# A nanobody against a UpxY family transcription antiterminator

The target is a UpxY family transcription antiterminator from Membranihabitans: MALLDDKKHWYAVRTRNRSEKWVVQQLHDKDVEAWIPLKWSIKKYPGRTRKTQIPLIYGYVFVFIDQREYVKVLEAEGVFEFVRFNQQIPTIPADQIELLKYITGENQTMKVQMTDSVMERGDQVEIIGGELTGMSGELVEFKGKHRVLMRMENVGISFFIEVPKEKLRKKK

The starting nanobody, numbered sequentially along its chain, is: QVQLVESGGGLVRTGGSLRLSCAASGSSSKIYSVKWYRQAPGLQREWIATIFSPGTTQYASSVEGRFTGSRENEETVYLYLNNLEPEDTAVYYCEVRFSGSDRRYWGQGTQVTVSS

The predicted pose of the binder on its target:
Amino acid sequence: MALLDDKKHWYAVRTRNRSEKWVVQQLHDKDVEAWIPLKWSIKKYPGRTRKTQIPLIYGYVFVFIDQREYVKVLEAEGVFEFVRFNQQIPTIPADQIELLKYITGENQTMKVQMTDSVMERGDQVEIIGGELTGMSGELVEFKGKHRVLMRMENVGISFFIEVPKEKLRKKK
Amino acid sequence: QVQLVESGGGLVRTGGSLRLSCAASGSSSKIYSVKWYRQAPGLQREWIATIFSPGTTQYASSVEGRFTGSRENEETVYLYLNNLEPEDTAVYYCEVRFSGSDRRYWGQGTQVTVSS
Repeated sequence: MALLDDKKHWYAVRTRNRSEKWVVQQLHDKDVEAWIPLKWSIKKYPGRTRKTQIPLIYGYVFVFIDQREYVKVLEAEGVFEFVRFNQQIPTIPADQIELLKYITGENQTMKVQMTDSVMERGDQVEIIGGELTGMSGELVEFKGKHRVLMRMENVGISFFIEVPKEKLRKKK
Repeated sequence: QVQLVESGGGLVRTGGSLRLSCAASGSSSKIYSVKWYRQAPGLQREWIATIFSPGTTQYASSVEGRFTGSRENEETVYLYLNNLEPEDTAVYYCEVRFSGSDRRYWGQGTQVTVSS
């Protein structure tokens, strides 16, 4: 089933939960670019602190491929399938991947939480201060708090990003 | 006609640093991946790093934390070698694959020598 473009694009694949890092490693071994957003998990014990990186999103791996890598991706153990929308395998805009890389990098000033349940559209806002200046999202209310929602509609994944209200501007 | 030019090797003392480069010319396609290998005298060629994009890299355990790959642009890839040890003495090679092709290109290698 060869449904991909001959140009490289970002796609999402579904994987077994808690196998995401291993899937990324297998794909890299096959000379396939793959990436997942990671977050720090900090656990404190008496007398010590344990700090590890865990997936922000379980069950997903992002791949930058064309048709030549399609089979290689499916051959990785723990990969179930490409994410589909309307029977098509959608591309992910590169700027959405770059945003995720930025907000989940070593600069941990942003709190990010995945959600799959926000149905209502919020006001469009633009971030006007800090390192995310120029980025846009929706100002939404969730669990009694206002947050900025970023939607990756092609793959059905959304994130809340915590941004101070003084750094937001409503778009027309 | 694709040409790869490796450079930046040399002699350094233990604990020193070098920056290797792998420059590609003659292709209209973007670089998809660069792999770095090294071959020490009397040993087999060893994979040490893969660089896909600025934030997407992979390293062999022997060099992780000391070596860093980066891409300056679509034609040049760097490998920063830090905290070098005598065991790092080897000829370093880059292998390039371009988007839209399975063909792989190799450079001639650049010598790195780490003295005690």

All structures and binding outcomes here are computed predictions, not measurements.

## Round 1: Q58F

For Q58F, predicted binding to the target is higher. The CDR2 glutamine rests against target H28, while phenylalanine reaches both H28 and V24 on the same helix. Binder W47 and T50 also settle against H28, with T50 forming a hydrogen bond. A nonpolar side chain probably suits this helical face better than an amide does. The variant becomes the current lead.

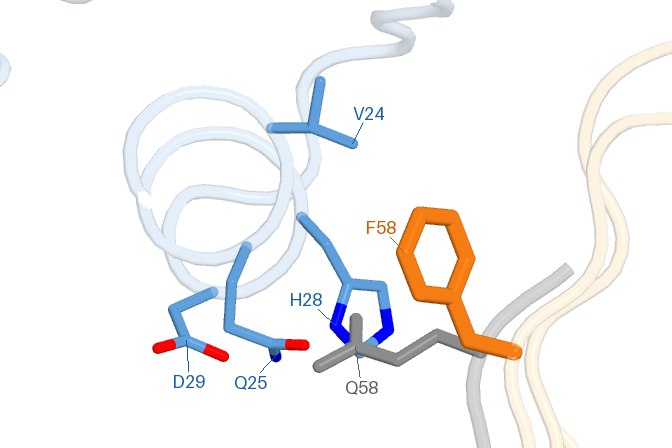
Q58F beside target V24 and H28, with the old side chain gray, the new one orange and target residues blue. Here and below, any dashes link polar atoms that lie close in one sampled model; the text follows the consensus of the predictions, so the two can differ.

## Round 2: S53A

For the S53A variant, we expect binding to be far weaker than the current lead's. In CDR2, S53 hydrogen-bonds to target E33 and K101. Alanine lacks the hydroxyl, and the variant cannot be placed reliably on the target, suggesting that this small polar group matters. Serine stays.

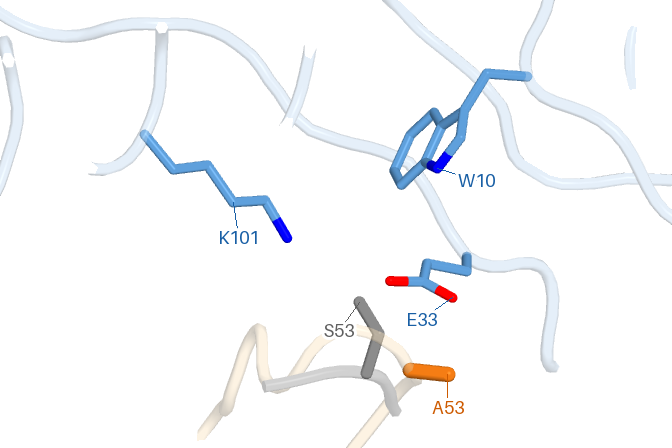
S53A laid onto the earlier design's pose, near target W10, E33 and K101.

## Round 3: Y32F/S99W

In the Y32F/S99W variant, the binder's modelled hold on the target is much weaker. Y32 in CDR1 lies against target K8, V32, E33 and F64 and hydrogen-bonds to the backbone of the last two, while S99 in CDR3 touches K8.

No dependable complex emerges for the variant, which is dropped. Either the missing tyrosine hydroxyl or the bulky tryptophan could be responsible.

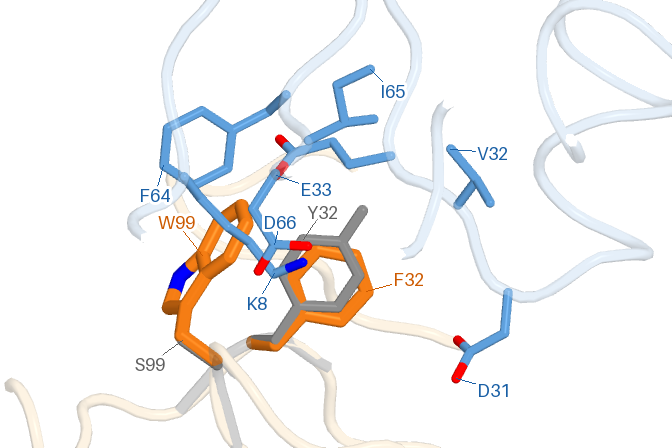
Y32F/S99W superimposed on the earlier pose, with target K8, V32, E33 and F64.

## Round 4: R97N

R97N is predicted to make the nanobody bind far worse. The CDR3 arginine forms salt bridges with target D31 and E69 and a hydrogen bond to the D31 backbone, although it sits near the like charge of target K8. With asparagine, the binding geometry is uncertain. A short polar amide may fit this site poorly, but that does not establish a need for positive charge. Arginine is retained.

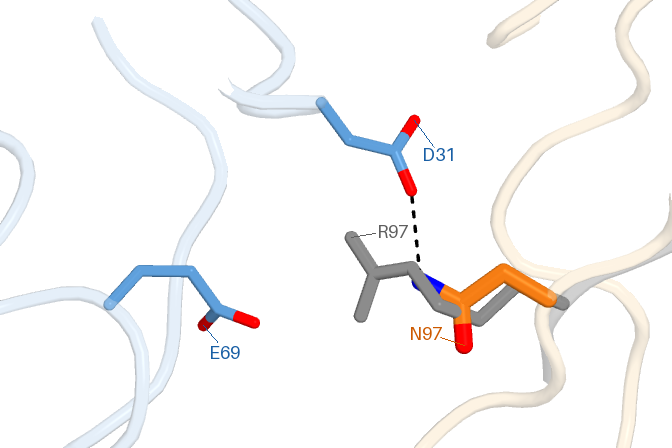
R97N with target D31 and E69.

## Round 5: K30S/V34A

Once K30S/V34A is introduced, the binder is expected to bind more tightly. Neither CDR1 position makes a lasting target contact before or after. Elsewhere, binder S99 loses its contact with target K8, and binder D102 no longer sits near the like charge of target E69.

A shift in the loops might relieve repulsion, but the contacts give no direct explanation, and neither substitution can be credited alone. Both enter the current lead.

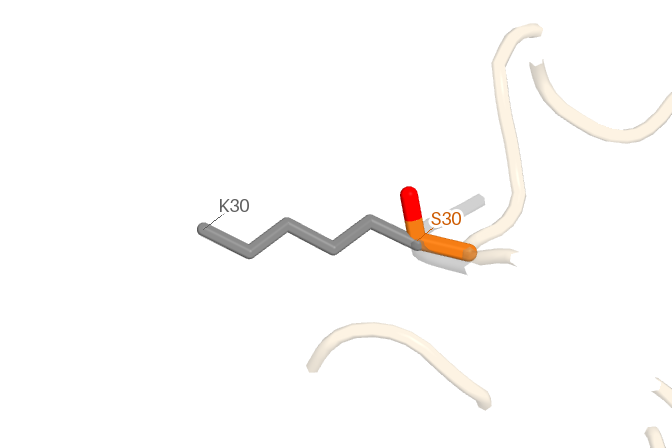
K30S, with no target residue close enough to be drawn.

## Round 6: S53A

For S53A on this new background, computed binding is far lower. Here the serine only grazes target E33, and alanine grazes E33 and F64. Such faint contacts do not explain so large a loss, but two backgrounds now point to a preference for the hydroxyl. The current lead keeps S53.

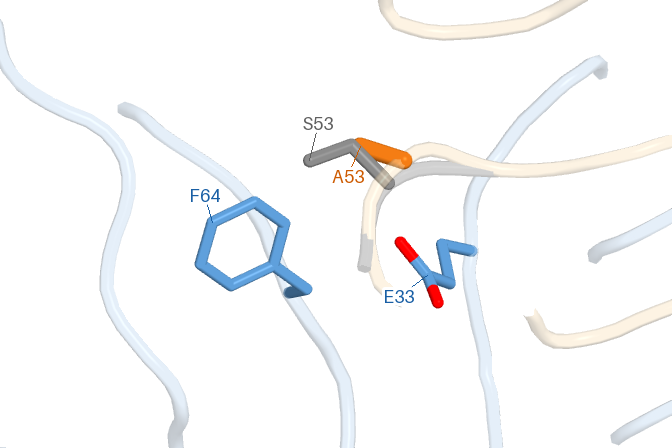
S53A beside target E33 and F64.

## Round 7: P54A

For the P54A variant, we expect stronger binding than the current lead's. The CDR2 proline only brushes target E98 and K101. Alanine nestles against target W10 and F64, and its backbone hydrogen-bonds to E33 and K101. Binder G55 and T56 gain backbone hydrogen bonds to target E33 as well. Meanwhile, T56 loses its bond to target K101, and binder R97 is no longer close to target K8.

Proline restricts the backbone and has no amide hydrogen to donate, so replacing it plausibly lets the loop wrap around the E33 carboxylate. P54A is carried forward.

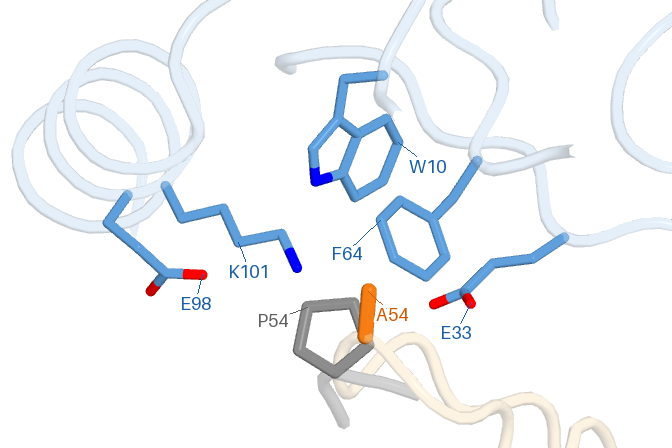
P54A among target W10, E33, F64, E98 and K101.

## Round 8: F52Y

In the F52Y variant, the predicted hold on the target is far weaker. F52 in CDR2 fits against target H28, D31, V32 and E33, whereas the tyrosine variant finds no convincing placement. This snug site may have neither room nor a bonding partner for an added hydroxyl. Phenylalanine stays.

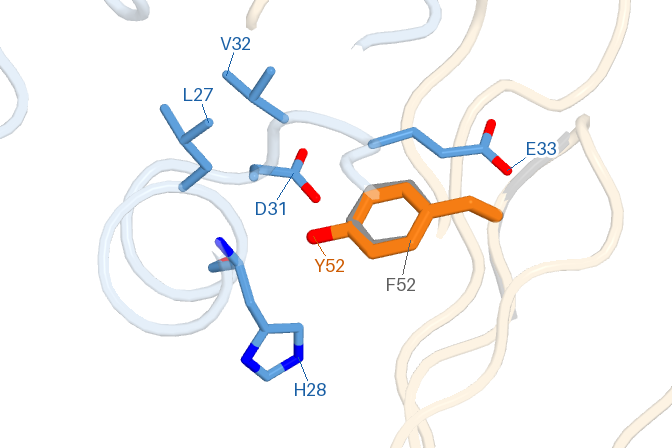
F52Y laid onto the earlier pose, among target L27, H28, D31, V32 and E33.

## Round 9: G100E

G100E makes little difference to predicted binding. Glycine and glutamate at this CDR3 position both hydrogen-bond to target R68 through the backbone, and the new carboxylate forms no salt bridge. Binder S99 gains a backbone hydrogen bond to target K8, without evident benefit. The current lead is unchanged.

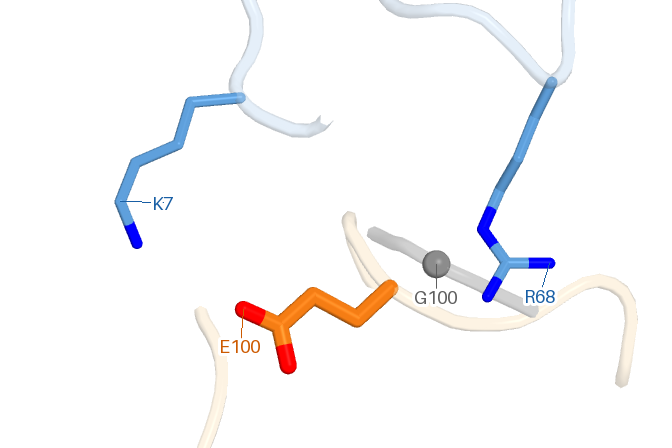
G100E near target K7 and R68.

## Round 10: R97I

With R97I in place, the binder is expected to bind about as before. Isoleucine leans against target D31, giving up arginine's hydrogen bond and its salt bridges to D31 and E69, but also escaping the like charge of target K72. Binder S33 and S53 lose hydrogen bonds to target D31 and E33 respectively, and binder E95 comes near the like-charged D31.

Nonpolar contact and relief from K72 may offset these losses. The salt bridges therefore appear dispensable here, although asparagine fares badly on an earlier background. R97I is not kept.

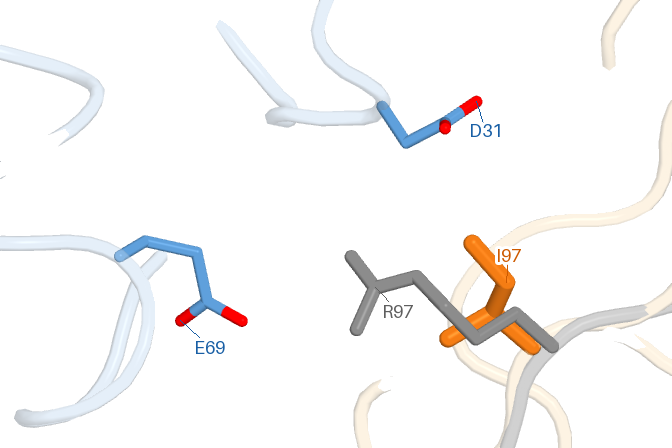
R97I with target D31 and E69.

## Round 11: G100D

For G100D, modelled binding is steady. Aspartate preserves the backbone hydrogen bond to target R68 and, like glutamate, adds no salt bridge. Binder S99 gains a backbone bond to target K8, while binder R97 approaches that same lysine and S53 loses a hydrogen bond to target E33. These shifts may roughly cancel, and glycine remains.

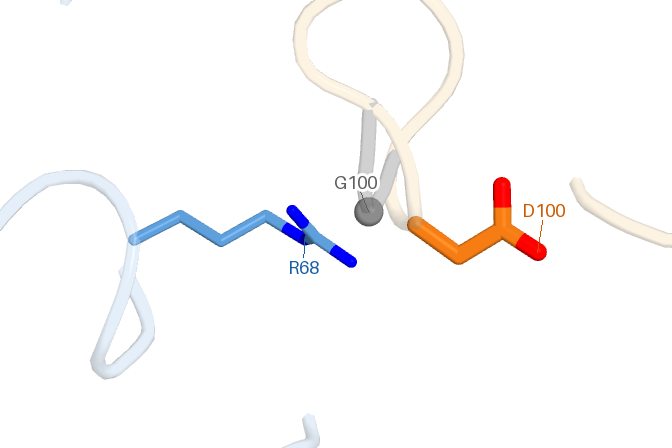
G100D beside target R68.

## Round 12: S53R/T56E

For the S53R/T56E variant, we expect much weaker binding than the current lead's. Both original CDR2 residues hydrogen-bond to target E33 through backbone and side chain, and T56 also lies against E33 and W35. The variant has no trustworthy binding arrangement. Arginine may crowd the loop and glutamate may repel E33, but their effects cannot be separated. Both are discarded.

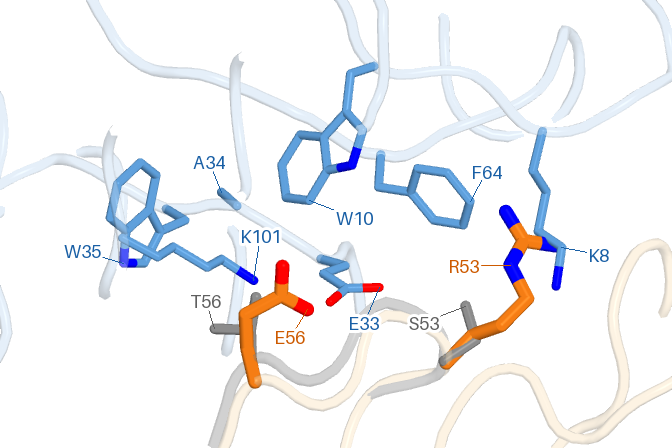
S53R/T56E superimposed on the earlier pose, near target W10, E33, W35 and K101.

## Round 13: F52Y/S101T

In the F52Y/S101T variant, the computed hold on the target is far weaker. In the current lead, F52 fills the site formed by target H28 and D31 to E33, while S101 in CDR3 only skims target R68. The pair yields no reliable complex and is set aside. Because F52Y alone causes a similar loss, tyrosine is the likely cause.

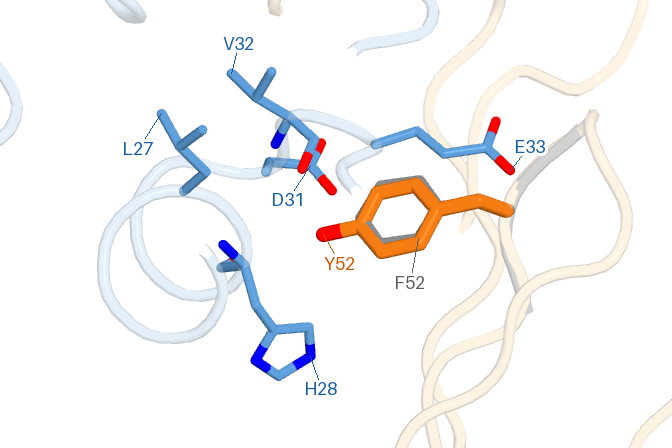
F52Y from this variant laid onto the earlier pose, with target H28, D31, V32 and E33.

## Round 14: F58V

F58V leaves the nanobody binding about equally well in the prediction. Valine still touches target H28 but no longer reaches V24. Binder W47 and T50 lose their H28 contacts, while binder K35 gains one with target D31. This suggests that the benefit in round 1 owes more to nonpolar character than to the ring or its extra contacts. The current lead retains F58.

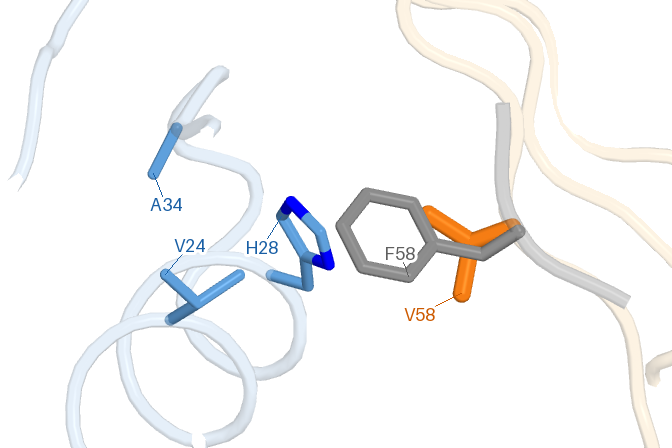
F58V near target V24, H28 and A34.

## Round 15: S101I

Once S101I is made, the binder is predicted to bind much as before. Serine has only a glancing contact with target R68, and isoleucine makes no persistent contact. The position seems peripheral to recognition, and the substitution is not adopted.

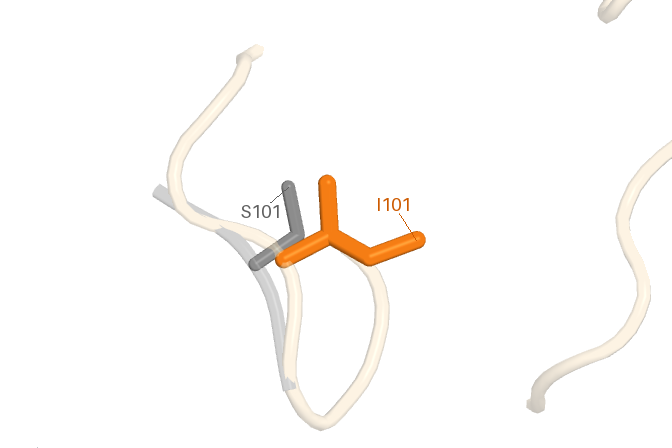
S101I, with no target residue near enough to be shown.

## Round 16: G100Y

For G100Y, predicted binding is essentially unchanged. The backbone hydrogen bond to target R68 persists, and the ring adds no contact. As with the acidic substitutions, the main chain appears to do the work. Glycine stays.

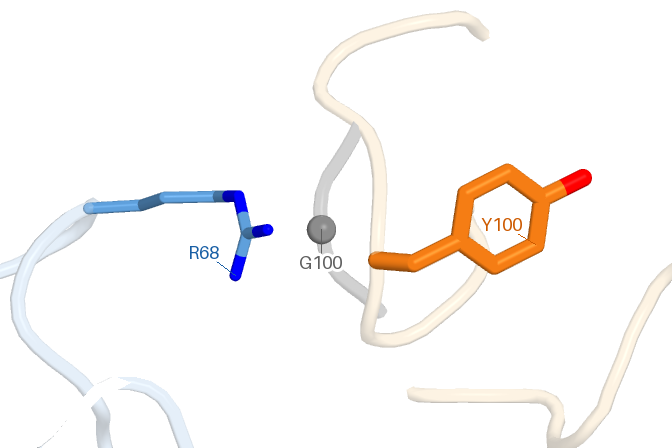
G100Y beside target R68.

## The final design: K30S/V34A/P54A/Q58F

The best design carries these four substitutions and is predicted to bind far better than the starting nanobody, with a confidently modelled interface.

Its sequence is: QVQLVESGGGLVRTGGSLRLSCAASGSSSSIYSAKWYRQAPGLQREWIATIFSAGTTFYASSVEGRFTGSRENEETVYLYLNNLEPEDTAVYYCEVRFSGSDRRYWGQGTQVTVSS

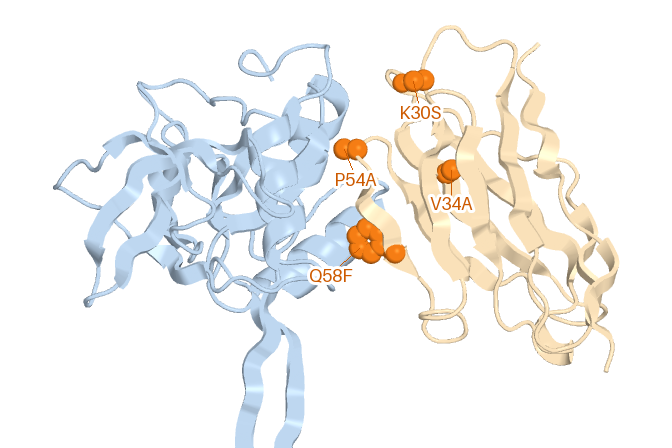
The final complex, with the target pale blue, the binder pale orange and the K30S/V34A/P54A/Q58F side chains as orange spheres.

## What the target asks of a binder

The predictions favor a binder built around target D31 and E33. In CDR2, binder residues 53 to 56 surround E33 with hydrogen bonds, helped by the hydroxyls of S53 and T56 and by alanine in place of proline at 54. Binder Y32 engages the nearby target backbone, while S33, K35, R97 and R104 give target D31 polar and positive partners.

Along the target helix bearing H28, nonpolar side chains are favored: phenylalanine at binder position 52, and phenylalanine or valine at 58. Position 97 accepts arginine or isoleucine, and S30 and A34 are favored as a pair. Positions 100 and 101 tolerate the single substitutions tried, with no predicted gain.

The predictions argue against tyrosine at 52, alanine at 53 and asparagine at 97, and against the pairs Y32F/S99W and S53R/T56E. At binder positions 52 and 53, one hydroxyl added or removed is enough for a large loss in expected binding.